The target is the bacterial damage-inducible protein DinB, or possibly one domain of it.

Target sequence: MNYYTAISNYNQWMNQKLYAVCADITEVDRKSDRGAFFKSIHGTLNHIAIADLIWLGRFTQQPFAAKLDAELYSDFSELRAQRERLDRRIIEWANNLTPDWLNADLTYTNSSGFTRTLPHWLLVTHMFNHQTHHRGQLTTLLNQMGYDAGVTDLPAMPEFQV

The binding site is made mostly of loops, and the binder is a 90-residue minibinder with four helices.

Starting design: GKMTKEDFYEILEMLRKYAKRLEASGAKASKEVLKEVEDWIEKIEDFMESGKEFDEKATRKFFSEFFDEFAKYDDEEIEEIFWFIYKAMN

Modelled complex:
């Protein structure tokens, strides 16, 4: 198993665990402003999903349409279903990455109009690191509310259990 | 913790540096972001002149509005500024 396969499977495993914990929380509490980086549990989950769609659009040359995010992020059950589909898509995509593509540059323009040219491997790593960073914020919120997110260590993922 | 005057000056420095980069870009999207950044630089300066920076509730509301207006931009530099403000307020 290579790094990209491992980290994409870890991403799915953690999303499944954290979304299951969030499903036990009321909609009011999920959307409540708790002073978090993106205000609420729901806001944090939305941000992670939007960022993944934006990056995948860049990597696959199929730019993400911004208006889809308004409908995607209003209902938790729909957001969860979209997260699950997105994670399956990410795993399939990650399993087909090649060293030549990873070492090649991607040129992209962000929503502020800045154009960057950087290696695919760095930007792919950024997408997964961004998810982990914001999931860390989410686990803090959950712990403060009395919910246990469970084990988050990468070596504990099911694919590496004996 | 409570935000200090030094924290506000650092936010202004980050925004002014970002404004310079947006201006140098020349792209249409950058010009639109630049207008919003310049407006917020003035809002932050006015907020500090009013003395409201010593009111934690007012400060949280003020920067909550900043977060709402800039959340639509997928830009790592905006997210870095968000992170600085968030840490300074908490």
């Amino acid at each position: 198993m290579n790094y990209y396969t491992a980290i994409s499977n870890y991403n799915q495993w953690m999303n499944q665990k954290l979304y299951a914990v969030c499903a036990d929380i009321t909609e009011v509490d999920r959307k409540s402003d708790r002073g978090a980086f993106f205000k609420s549990i729901h806001g944090t989950l939305n941000h992670i999903a939007i960022a993944d769609l934006i990056w995948l659009g860049r990597f696959t040359q199929q730019p993400f349409a911004a208006k889809l995010d308004a409908e995607l992020y209003s209902d938790f059950s729909e957001l969860r279903a979209q997260r699950e589909r997105l994670d399956r898509r990410i795993i399939e995509w990650a399993n087909n990455l090649t060293p030549d593509w990873l070492n090649a540059d991607l040129t992209y323009t962000n929503s502020s109009g800045f154009t960057r040219t950087l290696p695919h491997w760095l930007l792919v790593t950024h997408m997964f690191n961004h998810q982990t960073h914001h999931r860390g914020q989410l686990t803090t919120l959950l712990n403060q509310m009395g919910y246990d997110a469970g084990v988050t260590d990468l070596p504990a993922m099911p694919e590496f259990q004996v | 913790g409570k935000m200090t005057k030094e924290d506000f000056y650092e936010i202004l420095e980050m925004l002014r540096k970002y404004a310079k980069r947006l201006e140098a870009s020349g792209a249409k999207a950058s010009k639109e972001v630049l207008k919003e950044v310049e407006d917020w630089i003035e809002k932050i300066e006015d907020f500090m002149e009013s003395g409201k920076e010593f009111d934690e509730k007012a400060t949280r509301k003020f920067f909550s509005e900043f977060f709402d207006e800039f959340a639509k931009y997928d830009d790592e530099e905006i997210e870095e500024i968000f992170w600085f403000i968030y840490k300074a307020m908490n």

At the start, binder helices 1 and 2 and the loop before helix 4 meet the target stretch from Ser111 to Phe114, while helix 4 rests on target Ala36 and Phe37. Every structure and outcome here is a computed view of the interface, and none is a laboratory measurement. Mutations are always in the binder, and each variant is built on and compared with the current lead, the best design so far.

Is the R21E, W83Y variant predicted to strengthen or weaken binding? Binder Arg21 lies against target Phe114, and binder Trp83 against target Phe37.

It is predicted to strengthen binding and becomes the current lead. Both new side chains keep the same partners, so the contacts do not explain the gain.

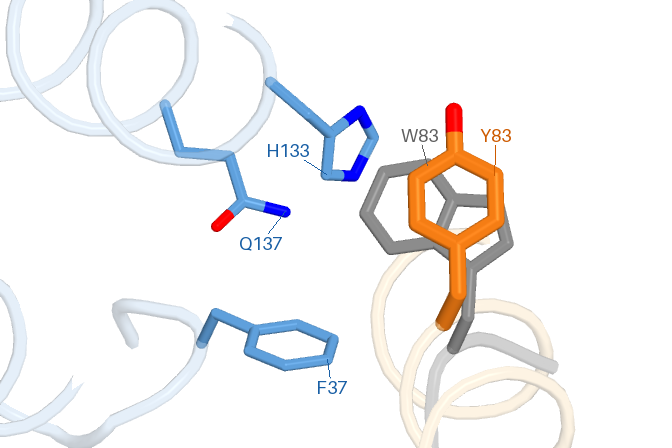
W83Y near target Phe37, His133 and Gln137, with the old side chain gray, the new one orange and target residues blue. Here and below, any dashes link polar atoms that lie close in one sampled model; a bond that most other predictions lack is treated as absent in the text.

Will S25N with F82M let the binder engage the target more strongly? Binder Ser25 touches target Phe114, and binder Phe82 touches target Phe37.

Yes, in the prediction, and both are carried forward. The packing persists, and the new Asn25 adds a hydrogen bond to the backbone of target Gly113. Its longer amide may reach where serine cannot, though Met82 could also contribute.

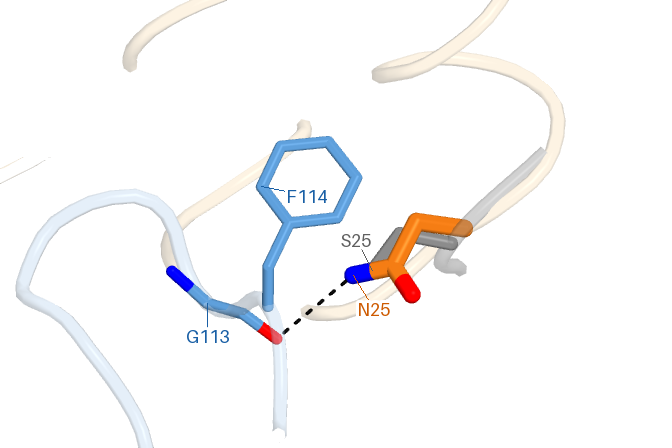
S25N beside target Gly113 and Phe114.

Up, down, or flat: where does predicted binding go after E21K, A27G, A29G and E79G? Binder Glu21 sits on target Phe114, the alanines graze the target's Ser111 to Gly113 stretch, and binder Glu79 touches target Phe37 and hydrogen bonds to target His134.

Far down, with no reliable placement of the binder, so the lead stays. Glycines may loosen helices 2 and 4, and the charge reversal could also matter.

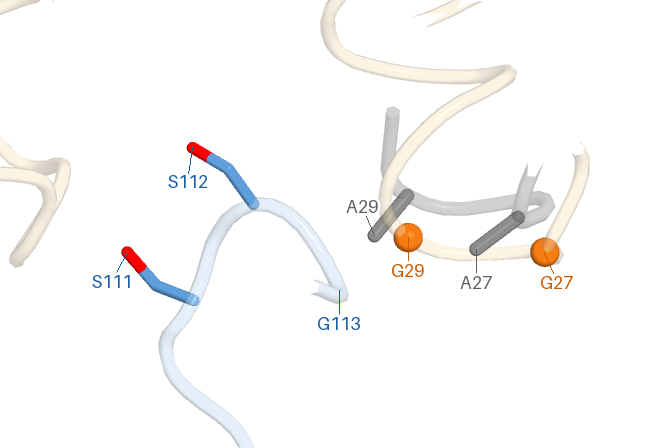
A29G and A27G near target Ser111, Ser112 and Gly113.

What do A27T, A71M, K72Q and Y86W do to predicted affinity? Binder Ala27 grazes target Gly113, and Ala71 meets target Phe38. Binder Lys72 touches target Lys67 and pairs backbones with target Leu68, while binder Tyr86 covers target Ala36 and Phe37.

They raise it, giving a new lead. Binder Met71 spreads over target Phe37, Phe38 and Asp69 and takes over the backbone bond to Leu68. Binder Trp86 keeps the old packing and hydrogen bonds to the backbone of target Gly35, while the new Thr27 and Gln72 make only glancing contact. Binder Glu79 now rests on target Leu68, and hydrogen bonds to target Lys39 and His134 disappear. Fuller burial of the two phenylalanines plausibly outweighs those losses.

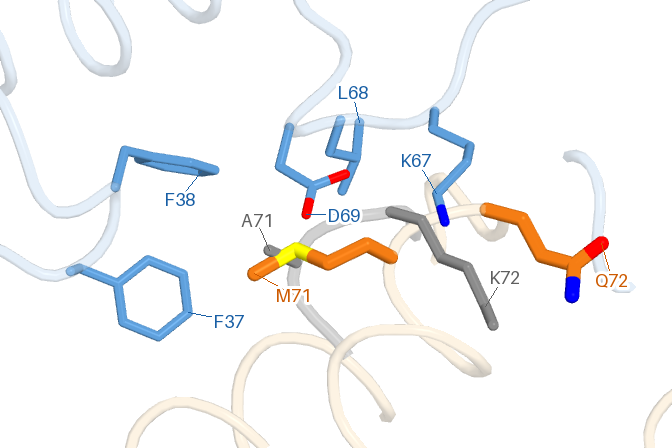
A71M and K72Q among target Phe37, Phe38, Lys67, Leu68 and Asp69.

Can you tell whether Y18Q with Y73F improves affinity? Binder Tyr18 hydrogen bonds to target Ser112 and leans on target Phe114, and binder Tyr73 leans on target Ser111.

Predicted affinity drops, and neither is kept. Both replacements only brush the target, and binder Met71 loses its backbone bond, although binder Asp74 gains contacts. Glutamine probably cannot replace a ring that both packs and positions a hydroxyl.

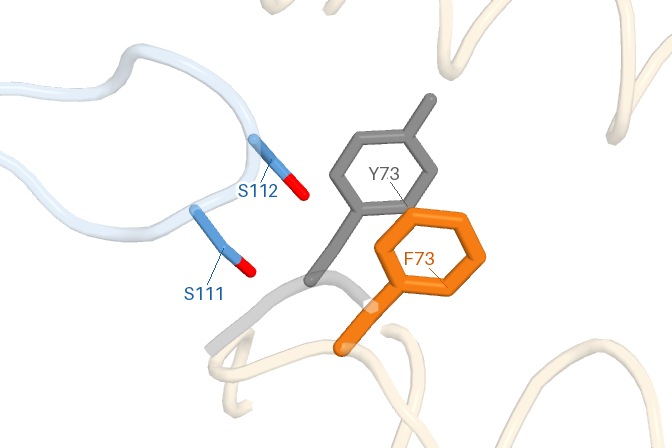
Y73F beside target Ser111 and Ser112.

Is S30M with Y83S expected to strengthen or weaken binding? Binder Ser30, in helix 2, bonds to the backbone of target Ser112 through both backbone and side chain, and binder Tyr83 rests on target Phe37.

It is expected to weaken binding greatly, and is set aside. No dependable complex emerges. Methionine lacks the hydroxyl and may crowd the target loop, while serine probably leaves Phe37 less covered.

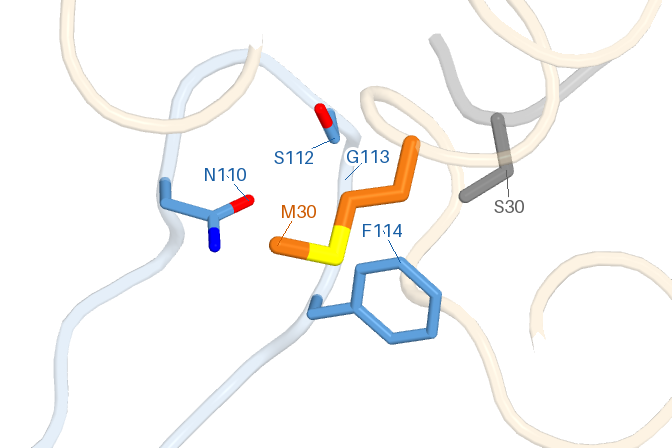
S30M laid onto the earlier pose, near target Asn110, Ser112, Gly113 and Phe114.

Will E21W and N25T tighten the binder's hold? Both old residues touch target Phe114, and binder Asn25 also bonds to target Gly113.

No, the modelled hold is much weaker, and the lead stands. Both replacements still touch Phe114, joined by binder Asp75, but the Gly113 bond goes, as does the side-chain bond from binder Ser30 to target Ser112. Packing apparently does not make up for lost bonds to the target backbone.

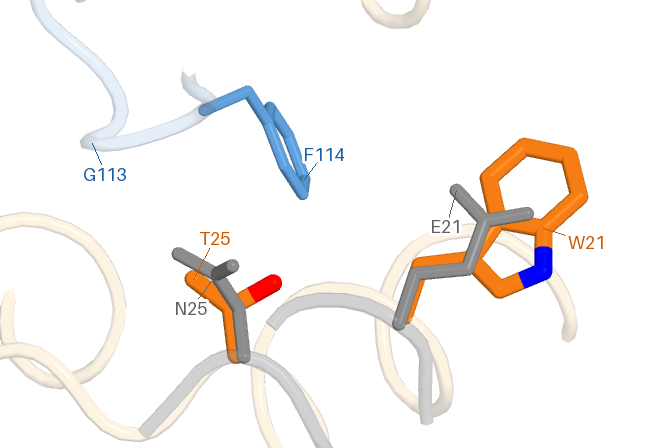
N25T and E21W beside target Gly113 and Phe114.

Does binding go up, down, or stay flat after M71A and Y83N? Both old residues cover target Phe37, and binder Met71 also reaches target Phe38, Leu68 and Asp69.

Predicted binding goes sharply down, and the variant is dropped. Its position on the target is uncertain, but shortening both side chains likely strips away much of the hydrophobic contact around Phe37.

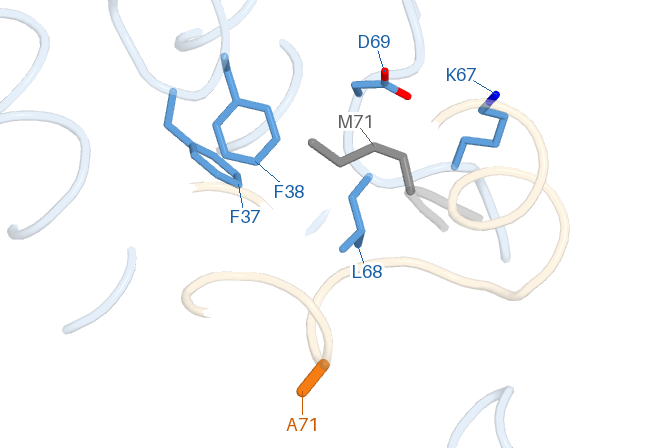
M71A laid onto the earlier pose, among target Phe37, Phe38, Leu68 and Asp69.

What happens to affinity with A29M, S30K, D74N and E79D? Binder Ala29 and Ser30 adjoin target Ser112, and binder Glu79 touches target Leu68. The binder's loop residue Asp74 forms a salt bridge with target Arg58, touches target Asn110 and hydrogen bonds to target Ser111.

Computed affinity falls steeply, with no trustworthy pose, and the lead is unchanged. Neutralizing Asp74 and replacing the compact Ser30 are both plausible causes.

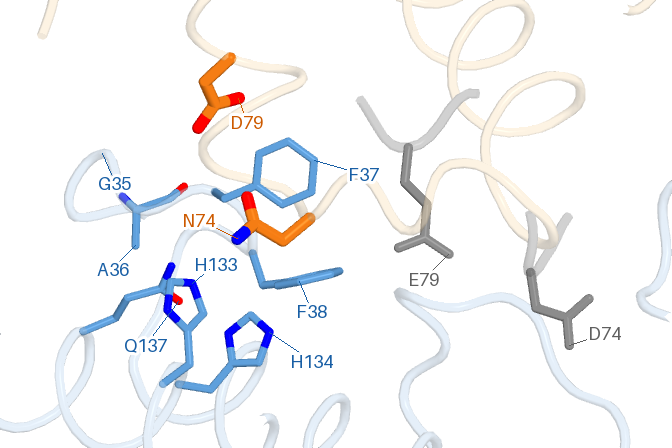
D74N and E79D laid onto the earlier pose, with target Phe37, Phe38, His133 and His134.

Would you say Y18S with L22F improves affinity? Binder Tyr18 and Leu22 both press on target Phe114 from helix 1, and the tyrosine bonds to target Ser112.

No, predicted affinity drops, and the pair is discarded. Binder Phe22 reaches both target residues, but Ser18 has no lasting contact and binder Glu21 leaves Phe114. A ring one turn along the helix seems a poor substitute for the tyrosine.

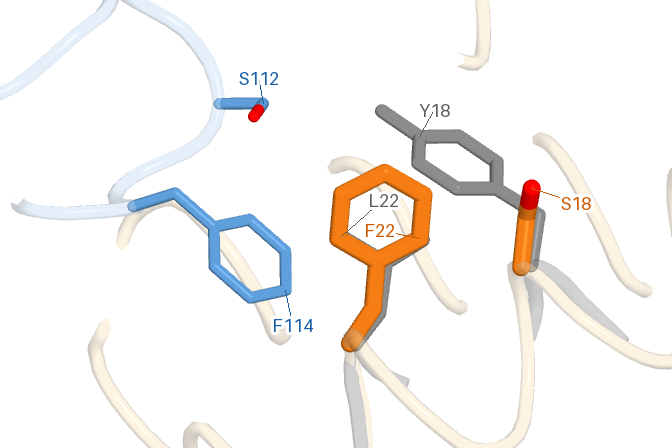
L22F and Y18S beside target Ser112 and Phe114.

Are F54Y, E65K, Q72E and K87R predicted to strengthen or weaken binding? Binder Gln72 skims target Lys67 and Ser111, and the other three have no persistent target contact.

Neither: predicted binding stays about the same, so the lead remains. Binder Glu72 forms a salt bridge with target Lys67, while the others stay off the interface. That charge pair may gain little over interacting with water.

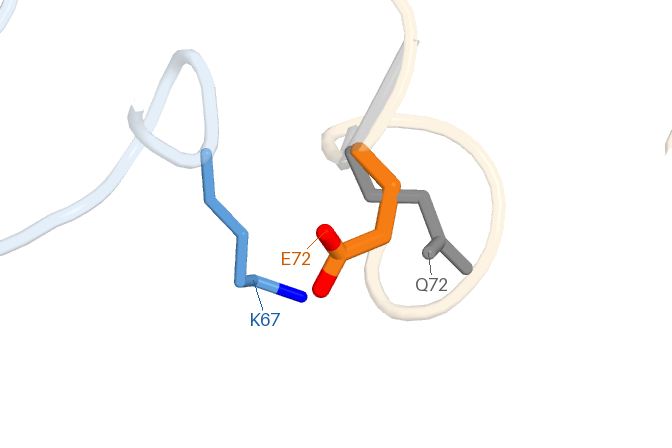
Q72E beside target Lys67.

Will the binder engage more strongly with E21F and W86Y? Binder Glu21 touches target Phe114, and binder Trp86 covers target Ala36 and Phe37 while bonding to target Gly35.

No, far less strongly in the prediction, and neither is retained. The new rings keep their packing partners, but the binder shifts, the Gly35 bond vanishes, and binder Met71 loses target Phe37, Leu68 and Asp69. Tryptophan's ring NH may help fix the pose, or an aromatic at position 21 may disturb it.

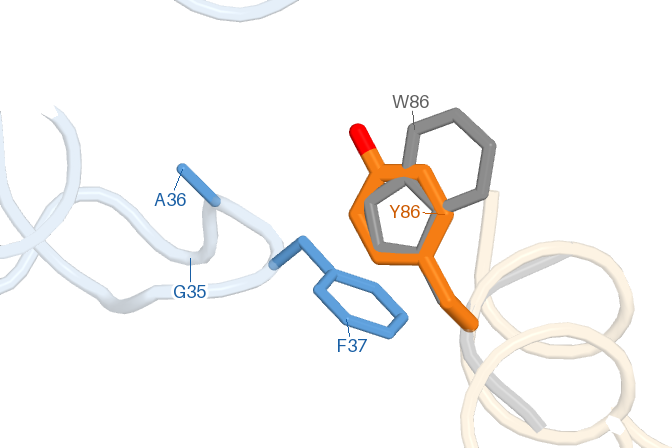
W86Y near target Gly35, Ala36 and Phe37, with the old binder laid onto the new pose.

Up, down, or flat after D68N and D74L? The backbone of binder Asp68 bonds to target Lys67, and binder Asp74 holds target Arg58, Asn110 and Ser111.

Modelled binding is far down, leaving the lead in place. Binder Leu74 finds target Ile54 and keeps a backbone bond to Ser111, but loses the salt bridge and side-chain hydrogen bonds. Binder Asn68 and Ser64 bond to target Lys39, while binder Met71 loses most of its contacts. Nonpolar packing appears a poor trade for aspartate's polar network.

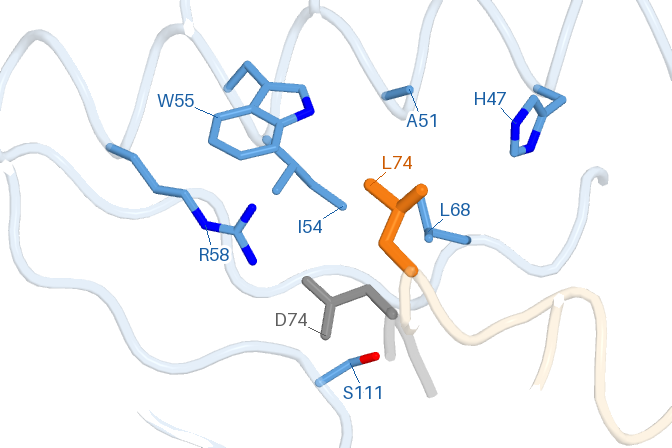
D74L among target Ile54, Arg58, Leu68 and Ser111.

What do N25R, V33R, D68R and D75N do to affinity? Binder Asn25 meets target Gly113 and Phe114, Val33 touches target Ser112, and Asp68 bonds to target Lys67. Binder Asp75 touches target Asn110 and bonds to Ser112.

They lower predicted affinity greatly and are not kept. With no credible pose, the cause is unclear, though long, positive arginines may not fit around the closely held target loop.

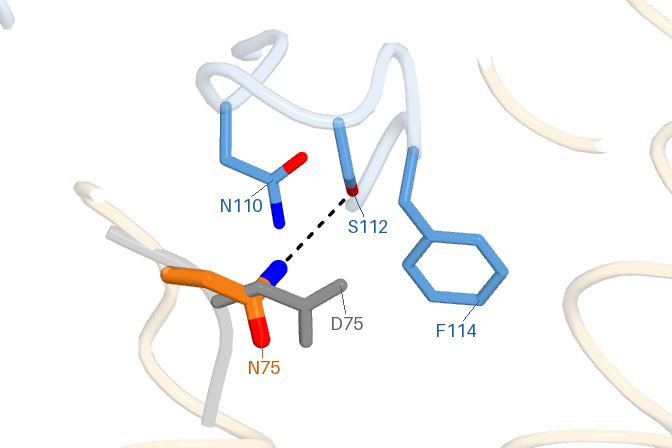
D75N near target Asn110, Ser112 and Phe114.

Could you judge whether D39K with M71G improves affinity? Binder Asp39 has no stable target contact, whereas binder Met71, in helix 3, lies across target Phe37, Phe38 and Asp69.

Predicted affinity drops, so the lead holds. Binder Gly71 and Gln72 pair backbones with target Asp69 and Leu68 respectively, but the methionine's packing is gone and binder Glu79 leaves Leu68. This suggests that the side chain supplies something backbone bonds cannot.

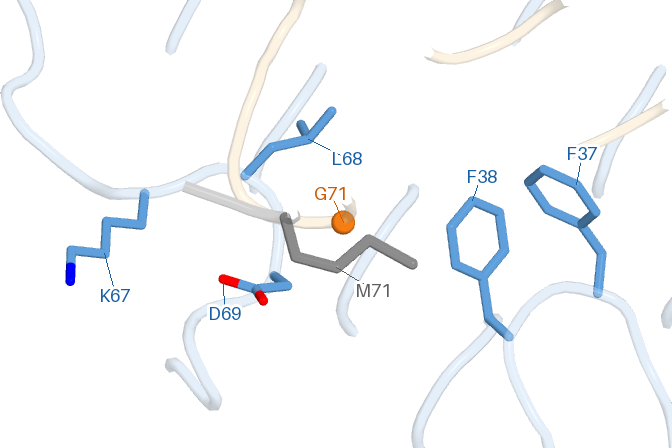
M71G among target Phe37, Phe38, Leu68 and Asp69.

Should E79Y with Y83M strengthen or weaken binding? From helix 4, binder Glu79 touches target Leu68 and binder Tyr83 touches target Phe37.

Neither: predicted binding is about level, and the lead is retained. Both new side chains settle on Phe37. Position 83 may need hydrophobic bulk more than a particular ring, although Tyr79 could be masking a loss.

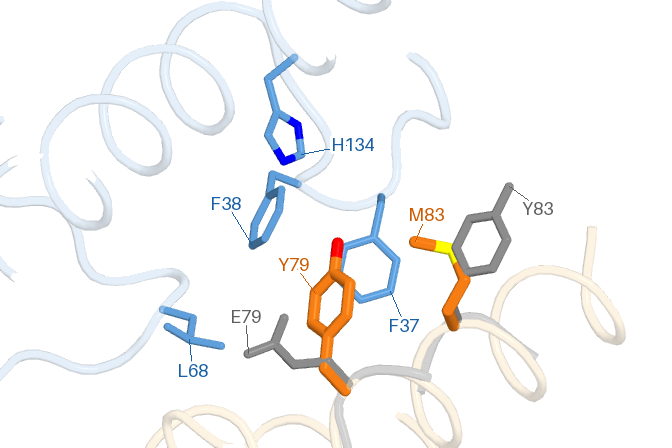
E79Y and Y83M near target Phe37, Phe38, Leu68 and His134.

Will Y18K, L22N, D68T and E79V give a firmer grip? Binder Tyr18 and Leu22 cover target Phe114, with the tyrosine bonding to target Ser112. Binder Asp68 and Glu79 meet target Lys67 and Leu68 respectively.

No, the predicted grip is far weaker, and the variant is dropped without a reliable pose. Charged and polar replacements probably dismantle the nonpolar seat for Phe114, though the other mutations may contribute.

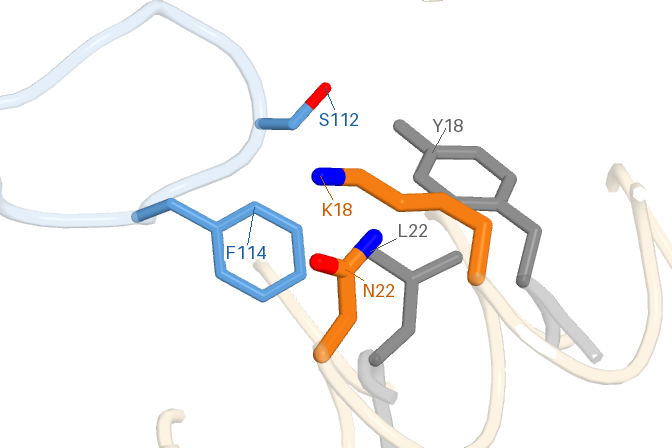
Y18K and L22N laid onto the earlier pose, beside target Ser112 and Phe114.

What does L22V with S30Q do to affinity? Binder Leu22 rests on target Phe114, and binder Ser30 bonds to the backbone of target Ser112.

It lowers computed affinity sharply, leaving the pose unresolved and the lead unchanged. Valine may fall short of Phe114, and glutamine may be too long for the close backbone approach. Every larger residue tried at position 30 accompanies a large predicted loss, though always alongside other mutations.

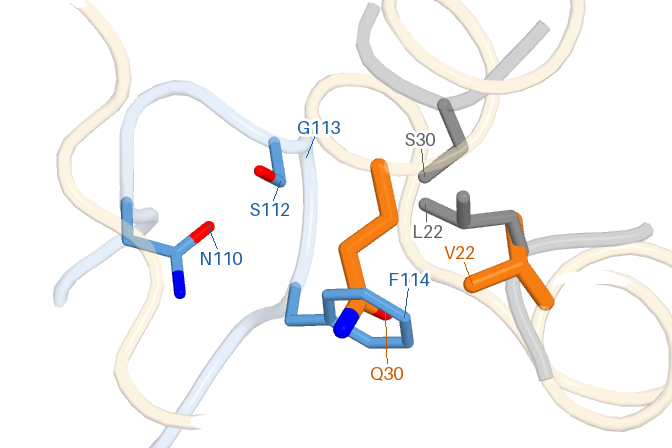
S30Q and L22V laid onto the earlier pose, near target Asn110, Ser112, Gly113 and Phe114.

The best design overall is the fourth variant, carrying R21E, S25N, A27T, A71M, K72Q, F82M, W83Y and Y86W. It is predicted to bind far better than the start, with a confidently modelled interface.

Final design: GKMTKEDFYEILEMLRKYAKELEANGTKASKEVLKEVEDWIEKIEDFMESGKEFDEKATRKFFSEFFDEFMQYDDEEIEEIMYFIWKAMN

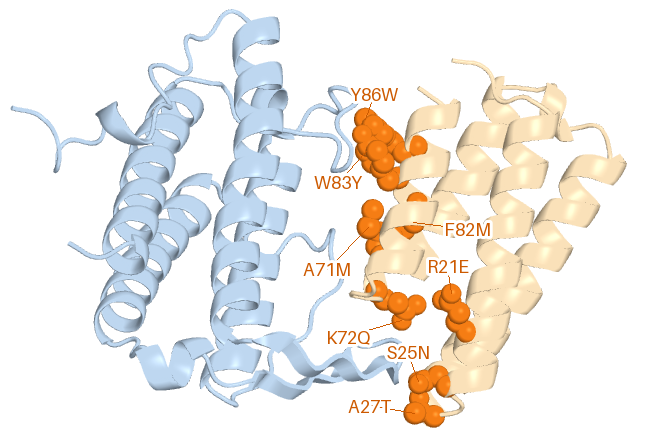
The final complex, with the target pale blue, the binder pale orange and side chains that differ from the start as orange spheres.

Because the mutations come in groups, each position's preference is an inference. The predictions favor hydrophobic cover for two target patches. Target Phe114 suits binder Tyr18 and Leu22, flanked by Glu21 and by Asn25, whose amide reaches the target backbone. The patch around target Phe37 suits large side chains: binder Met71, Met82, Tyr83 (or perhaps methionine) and Trp86, which also bonds to target Gly35.

The predictions also favor compact polar residues around target Ser111 and Ser112: binder Ser30 for backbone pairing, Asp75 for hydrogen bonding, and Asp74 for both hydrogen bonds and the salt bridge to target Arg58. They argue against enlarging binder position 30, removing the charge at 74, replacing Tyr18, placing aromatics at 21, or leaving small side chains at 71 and 83.